Interviewer: The surface this binder covers on the target, a tautomerase, is mostly one face of a helix and the charged loop that follows it, with the edge of another helix and part of the tail alongside. The binder is a helical minibinder of 91 residues.

The target sequence is: MPSLQLDLPLRMDLDTKRSLARQIGSVYAEVMEVRPEFITVSIHDLGPGGVWRCGPEDPEPAGLVMCDVRAGRPVATREILARRIVDVCVRICGLEERRLKVEFTQHSGDEMFHPQFGGFAPDWAPDAGQGAG

The starting binder is: NRKRLEYRLEFFKYILEIAVDNFFEDAAMADESLKDARKEYEKLKGSLSYKDILEMVDYIEKLNPDFLGVQVDQIRRIIKKIDELEKALAQ

Here is the predicted structure of the unmutated complex.
């Protein structure tokens, strides 16, 4: 089941974090055609000095999104998702697009355990009512 | 494959309801005067056409476009997807 971890170089109040989780989760549900109750969003608002992009001269503040998806999702669909996640982060958090990175991990159903839904998930398939046009 | 199209249509209708609910939650959070609009939406929920929904969210977005614009864009995309699926099922 999908999860996202946001490592962000700022601090946010609870209401802003709740809105960010709603938006990231809703975007994921729309794009990947996954029910929201299966989507987990973790927000690590680490503050100044918490997240860095190492450069050739000095590290710069950065944001990192680790996005876990079911194995087999097409690259084009993942690109749409990444662009939508970046847009949400820019608009809600005020981060510069160039400072954000989205990395994907992929898992089969036997690597995603959800006690509330009876344990492991089935594998993703494009024609199981979850396809993208 | 009609069964798959029907499943996707019901899924996107479900996602639309969530997206509109989220819009009014965030609008009411961002602007105290919009708490009444959220209450009015909840009274009308289920009886609003997609045109009605778009008119409401477009109007409210103008009050805080940076914060609410992402959600309105999403609502538009979902409604467009629903329309596409309904047309596919009509063939």
């Amino acid at each position: 089941m999908p999860s996202l971890q946001l490592d962000l170089p700022l601090r946010m109040d609870l209401d802003t974090k709740r809105s960010l989780a709603r938006q990231i989760g809703s975007v994921y549900a729309e794009v990947m055609e996954v029910r929201p109750e299966f989507i987990t969003v973790s927000i690590h608002d680490l503050g100044p000095g918490g997240v860095w992009r190492c450069g050739p001269e000095d590290p710069e503040p950065a944001g990192l999104v680790m996005c876990d998806v079911r194995a087999g999702r097409p690259v084009a669909t993942r690109e749409i998702l990444a662009r939508r996640i970046v847009d949400v982060c820019v608009r809600i958090c005020g981060l510069e697009e160039r400072r954000l990175k989205v990395e994907f991990t992929q898992h089969s159903g036997d690597e995603m355990f959800h006690p509330q839904f009876g344990g492991f998930a089935p594998d993703w398939a494009p024609d199981a009512g979850q396809g993208a046009g | 494959n009609r069964k798959r199209l029907e499943y996707r249509l019901e899924f996107f209708k479900y996602i639309l309801e969530i997206a509109v609910d989220n819009f009014f939650e965030d609008a009411a959070m961002a602007d105290e005067s919009l708490k009444d609009a959220r209450k009015e939406y909840e009274k009308l929920k289920g009886s609003l056409s997609y045109k009605d929904i778009l008119e409401m969210v477009d109007y409210i977005e103008k009050l805080n476009p940076d914060f609410l614009g992402v959600q309105v864009d999403q609502i538009r995309r979902i409604i467009k997807k629903i329309d596409e699926l309904e047309k596919a099922l009509a063939q």

How do the two fit together?

Designer: Every structure and outcome here is a computed prediction, and none is a measurement. Binder helix 1 runs from target D15, S19 and R22 to the stretch from E33 to E37, and reaches the tail near D127. Binder helix 4 meets target Q23, S26 and E30, plus R84 and R91 on the other helix. Each mutant is built on the best binder so far, the template, and compared with it.

Interviewer: What happens with R to S at position 8, in helix 1?

Designer: Predicted binding is reduced. Binder R8 forms a salt bridge with target E33, whereas the short, neutral serine hardly reaches it. Losing that charge pair is the likely cost, and R8 stays.

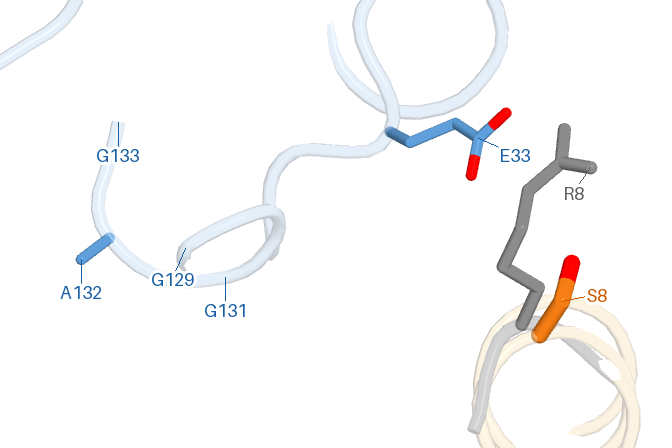
R to S at position 8 near target E33, with the old side chain gray, the new one orange and target residues blue. In every panel, a dashed line is a polar contact in that particular model; the description keeps to bonds found in a majority of the models.

Interviewer: And F to L at position 67, in helix 4?

Designer: Predicted binding is essentially unchanged. Binder F67 only grazes target S19, and leucine only grazes target Q23. Neither seems to contribute much to the interface, and the template keeps F67.

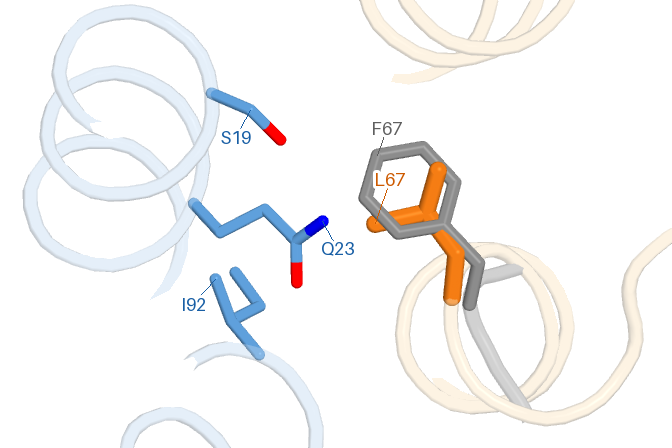
F to L at position 67, with target S19, Q23 and I92.

Interviewer: What about combining R to N at position 8, D to W at position 66 and I to Y at position 78?

Designer: That mutant ranks far worse. In the template, binder R8 pairs with target E33, while on helix 4, D66 brushes target R91 and I78 rests against target E30. The mutant cannot be placed reliably, so its contacts are unknown. Losing R8 probably hurts again, but either bulky aromatic could add to the damage.

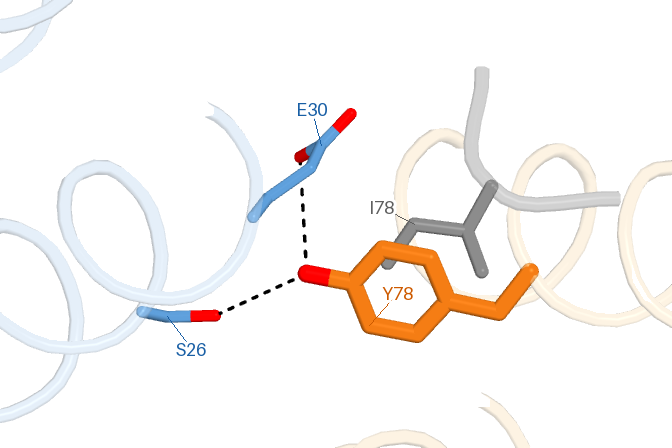
I to Y at position 78, with target S26 and E30.

Interviewer: How does M to R at position 29, in helix 1, fare?

Designer: It ranks about the same, so M29 stays. Methionine lies against target D15. Arginine keeps that contact and adds a salt bridge to it, but also brings positive charge close to target R18 and R22. The attraction and repulsion may cancel.

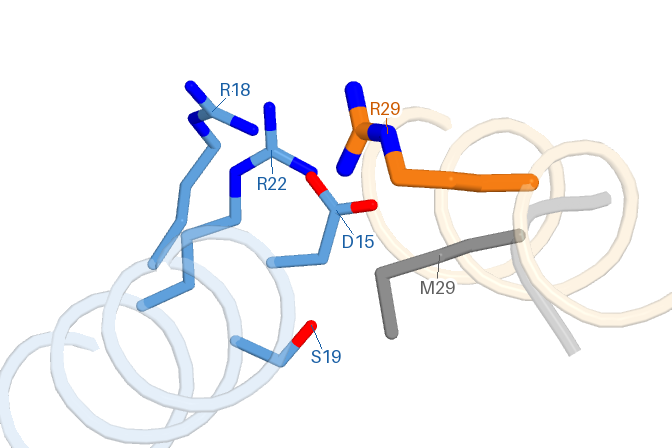
M to R at position 29, with target D15, R18, S19 and R22.

Interviewer: What does Q to E at position 71, in helix 4, do?

Designer: Computed binding holds steady, and the substitution is not kept. These similarly shaped side chains both sit against target Q23, and the added negative charge finds no partner.

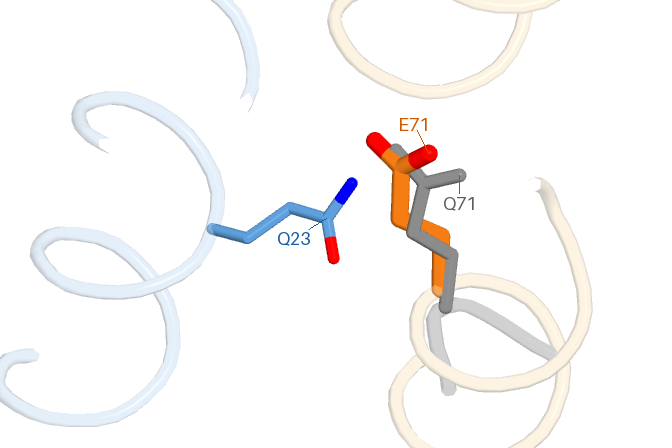
Q to E at position 71, beside target Q23.

Interviewer: And next door, V to P at position 70?

Designer: It is predicted to stabilize the complex, and this mutant becomes the template. Proline leans on target R91 just as valine does. Elsewhere, binder D26 gains a hydrogen bond to target Q23 and binder M29 gains contact with target S19, while binder R77 loses its packing against target R84. Proline restricts the backbone, so it may subtly change how the helices sit, though the local contact alone does not explain the gain.

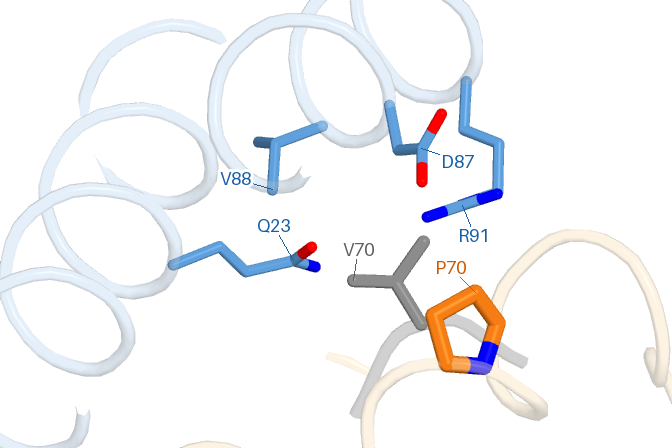
V to P at position 70, with target Q23, D87, V88 and R91.

Interviewer: Take F to D at position 11, Q to A at position 74 and R to K at position 77 together. What follows?

Designer: Computed binding goes down sharply, with no dependable model of the complex. In the template, F11 on helix 1 covers target E33, V34 and R35. On helix 4, Q74 hydrogen bonds to target S26 and E30, and R77 forms a salt bridge with that same E30. An alanine side chain cannot make those hydrogen bonds, which is one plausible cause, but the three substitutions cannot be separated here.

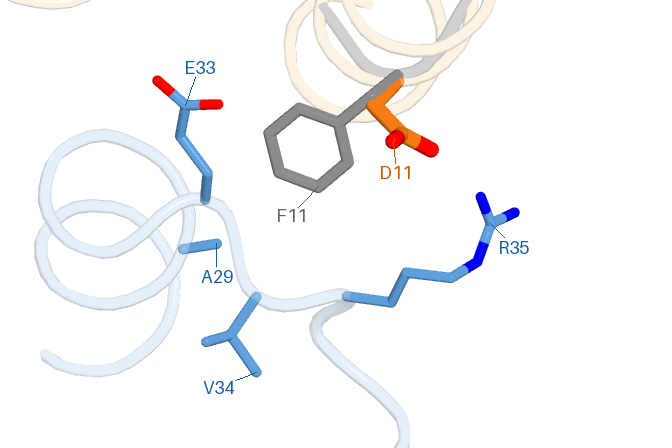
F to D at position 11, overlaid on the template's pose, with target A29, E33, V34 and R35.

Interviewer: What about F to R at position 11, alone?

Designer: That is predicted to destabilize the complex. Arginine touches target E33 and hydrogen bonds to its backbone, but gives up the ring's contacts with target V34 and R35. New packing of binder Y14 against target E37, and binder I15 against target E33, evidently does not compensate. A positive side chain may be a poor neighbor for target R35.

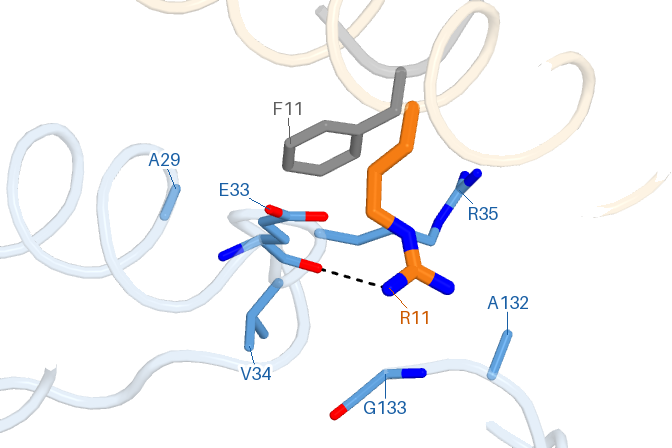
F to R at position 11, with target A29, E33, V34 and R35.

Interviewer: How about Q to L at position 71?

Designer: Predicted binding is about the same, so the template stands. Binder Q71 now has a hydrogen bond to target Q23 as well as packing, and leucine retains only the packing. That hydrogen bond appears dispensable.

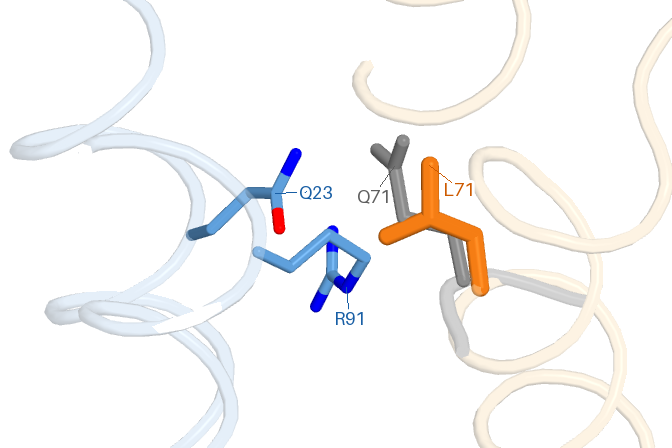
Q to L at position 71, with target Q23 and R91.

Interviewer: And M to F at position 29?

Designer: It ranks level with the template and is not carried forward. The ring keeps methionine's contacts with target D15 and S19 and adds T16. Covering more of this polar edge seems to bring little.

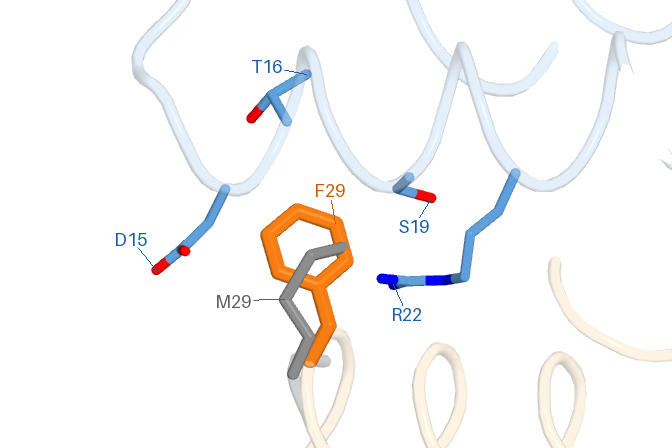
M to F at position 29, with target D15, T16, S19 and R22.

Interviewer: What comes of Y to E at position 7, F to L at position 11 and Y to R at position 14, all in helix 1?

Designer: Predicted binding is greatly reduced. Binder Y7 has no consistent target contact in the template, but F11 covers the target loop, and Y14 lies over target R35 and P36 while hydrogen bonding to E37. The mutant's placement is too uncertain to read. Removing both rings from the loop and adding positive charge near target R35 could be responsible.

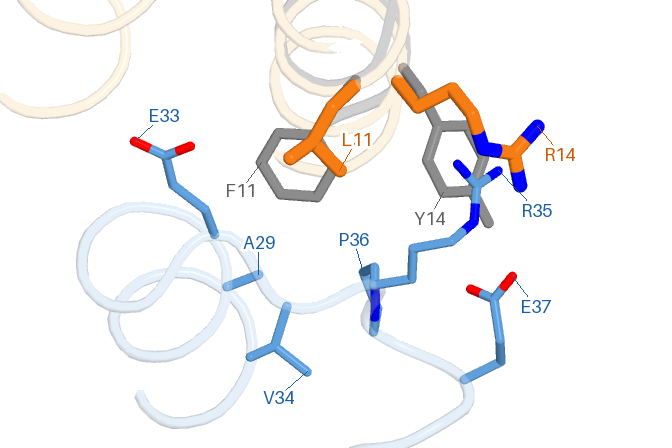
F to L at position 11 and Y to R at position 14, overlaid on the template's pose, with target E33 through E37.

Interviewer: And Y to K at position 14, N to W at position 22 and D to Y at position 26, along the same helix?

Designer: This set is computed to be strongly unfavorable, and no trustworthy arrangement emerges. Besides removing binder Y14, it puts a large ring where binder N22 meets target R22. It also removes binder D26, whose carboxylate pairs with target R22 and hydrogen bonds to target S19 and Q23. Crowding and lost polar contacts are both plausible causes.

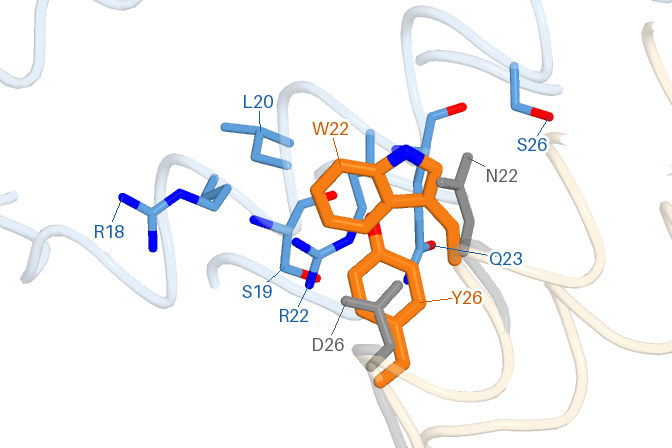
D to Y at position 26 and N to W at position 22, overlaid on the template's pose, with target S19, R22, Q23 and S26.

Interviewer: What does I to V at position 18, in helix 1, give?

Designer: Computed binding hardly moves, and I18 remains. Both side chains touch target P36, so that contact apparently does not need isoleucine's extra carbon.

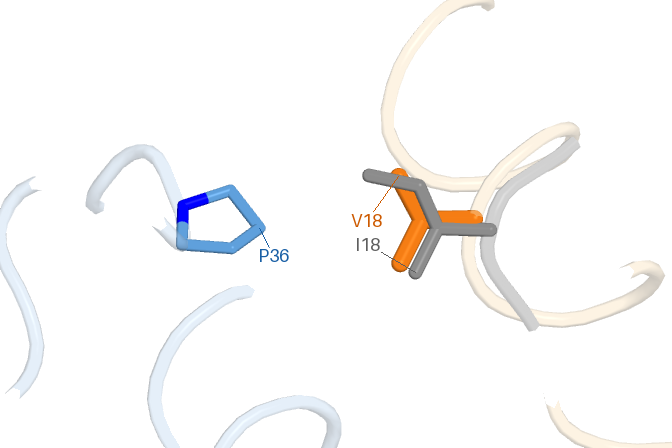
I to V at position 18, beside target P36.

Interviewer: What about R to K at position 4, Y to E at position 14 and D to E at position 26?

Designer: The mutant ranks much worse. Binder R4, near the start of helix 1, has a salt bridge to target D127, while lysine makes no lasting contact. Binder E14 pairs with target R35 but lacks tyrosine's packing and its hydrogen bond to target E37. Binder E26 still engages target S19 and R22 but loses the bond to Q23. Elsewhere, binder M29 leaves target S19, and binder R77 regains packing against target R84. A new salt bridge seems not to repay these losses, though no single substitution can be blamed.

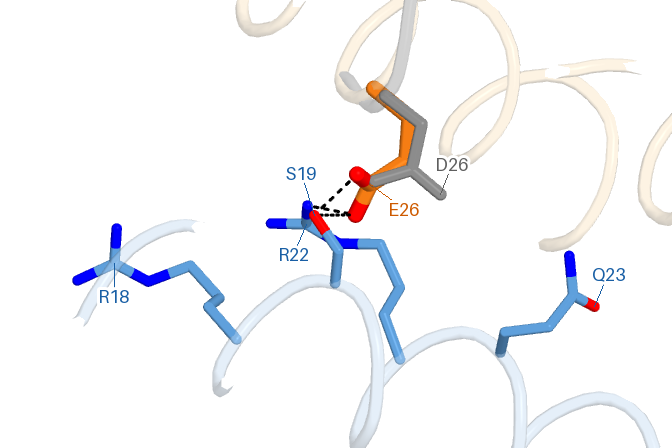
D to E at position 26, with target R18, S19, R22 and Q23.

Interviewer: How does I to Y at position 15, in helix 1, fare?

Designer: Computed binding goes down steeply. Binder I15 nestles among target A29, E30 and P36, and with tyrosine there the binder has no reliable placement. The space probably fits a compact hydrophobic side chain and cannot take a long ring.

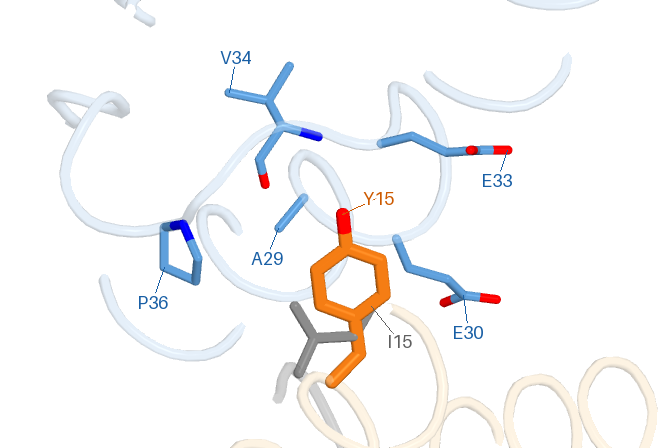
I to Y at position 15, with target A29, E30, E33, V34 and P36.

Interviewer: And I to Y at position 18?

Designer: Predicted binding is improved, and Y18 joins the template. Tyrosine keeps isoleucine's contact with target P36 and also reaches target S26. Just one helical turn from binder position 15, there seems to be room for a ring to span two parts of the target surface.

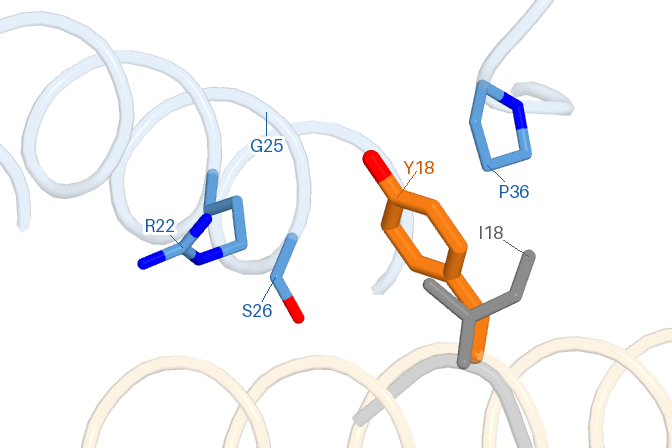
I to Y at position 18, with target R22, G25, S26 and P36.

Interviewer: What happens with F to D at position 11, Q to L at position 71 and K to A at position 80?

Designer: The combination is computed to be favorable, and all three enter the template. Binder D11 trades the ring's loop packing for a salt bridge with target R35. Binder L71 touches target Q23 without glutamine's hydrogen bond, and position 80, in helix 4, has no persistent target contact either way. Binder I15 also shifts from target P36 toward A29 and E33.

The salt bridge is an appealing explanation, since arginine at position 11 ranks worse and L71 alone is neutral on an earlier template, but no mutant isolates it. D11 also appears in the poorly ranked mutant with A74 and K77, which casts suspicion on those two, although the templates differ.

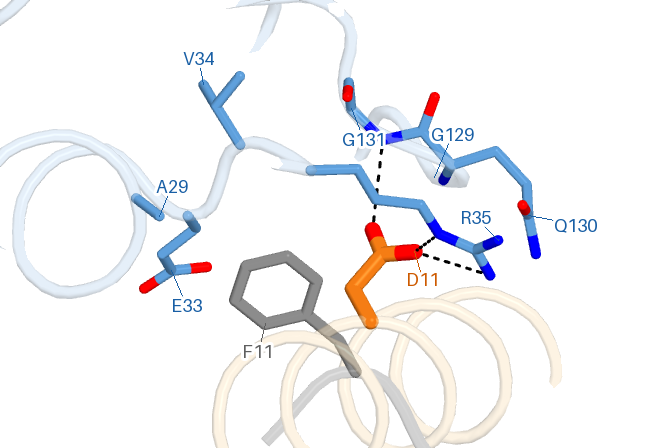
F to D at position 11, with target A29, E33, V34 and R35.

Interviewer: What about E to A at position 25, in helix 1?

Designer: Predicted binding is effectively unchanged, so E25 stays. Glutamate rests against target R22 without forming a salt bridge, and alanine still touches it, suggesting that the charge adds little here.

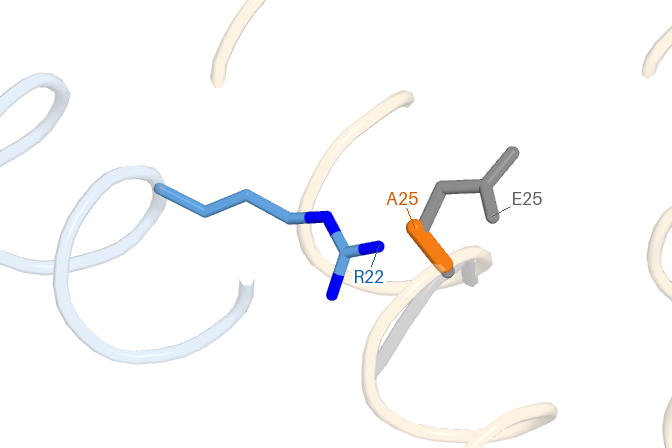
E to A at position 25, beside target R22.

Interviewer: Which design comes out best overall?

Designer: It carries V to P at position 70, I to Y at position 18, F to D at position 11, Q to L at position 71 and K to A at position 80. It ranks far better than the start, and its interface is predicted with confidence.

Its sequence is: NRKRLEYRLEDFKYILEYAVDNFFEDAAMADESLKDARKEYEKLKGSLSYKDILEMVDYIEKLNPDFLGPLVDQIRRIIAKIDELEKALAQ

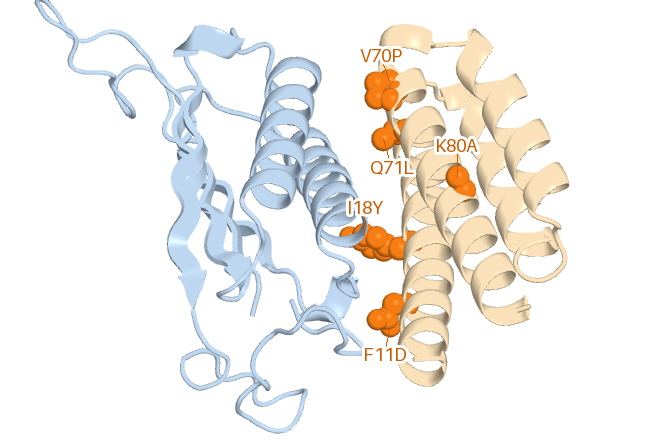
The whole final complex, with the target pale blue, the binder pale orange and side chains that differ from the start as orange spheres.

Interviewer: So what does this target want from a binder?

Designer: The clearest preferences come from single substitutions. The predictions favor arginine at binder position 8 to pair with target E33, a compact hydrophobic residue at 15, a tyrosine at 18 spanning target S26 and P36, and proline at 70.

Less directly, the combined substitutions support aspartate at binder position 11 facing target R35, tyrosine at 14 over target R35 to E37, and aspartate at 26 among target S19, R22 and Q23. They also argue for keeping binder Q74 and R77 as polar partners for target E30. Binder positions 25, 29, 67 and 71 tolerate the substitutions tried.

The predictions disfavor serine at binder position 8, arginine at 11, a bulky ring at 15, and replacing several well-connected residues at once. They favor a binder that matches the charges along the target's loop and adds bulk only where the surface leaves room.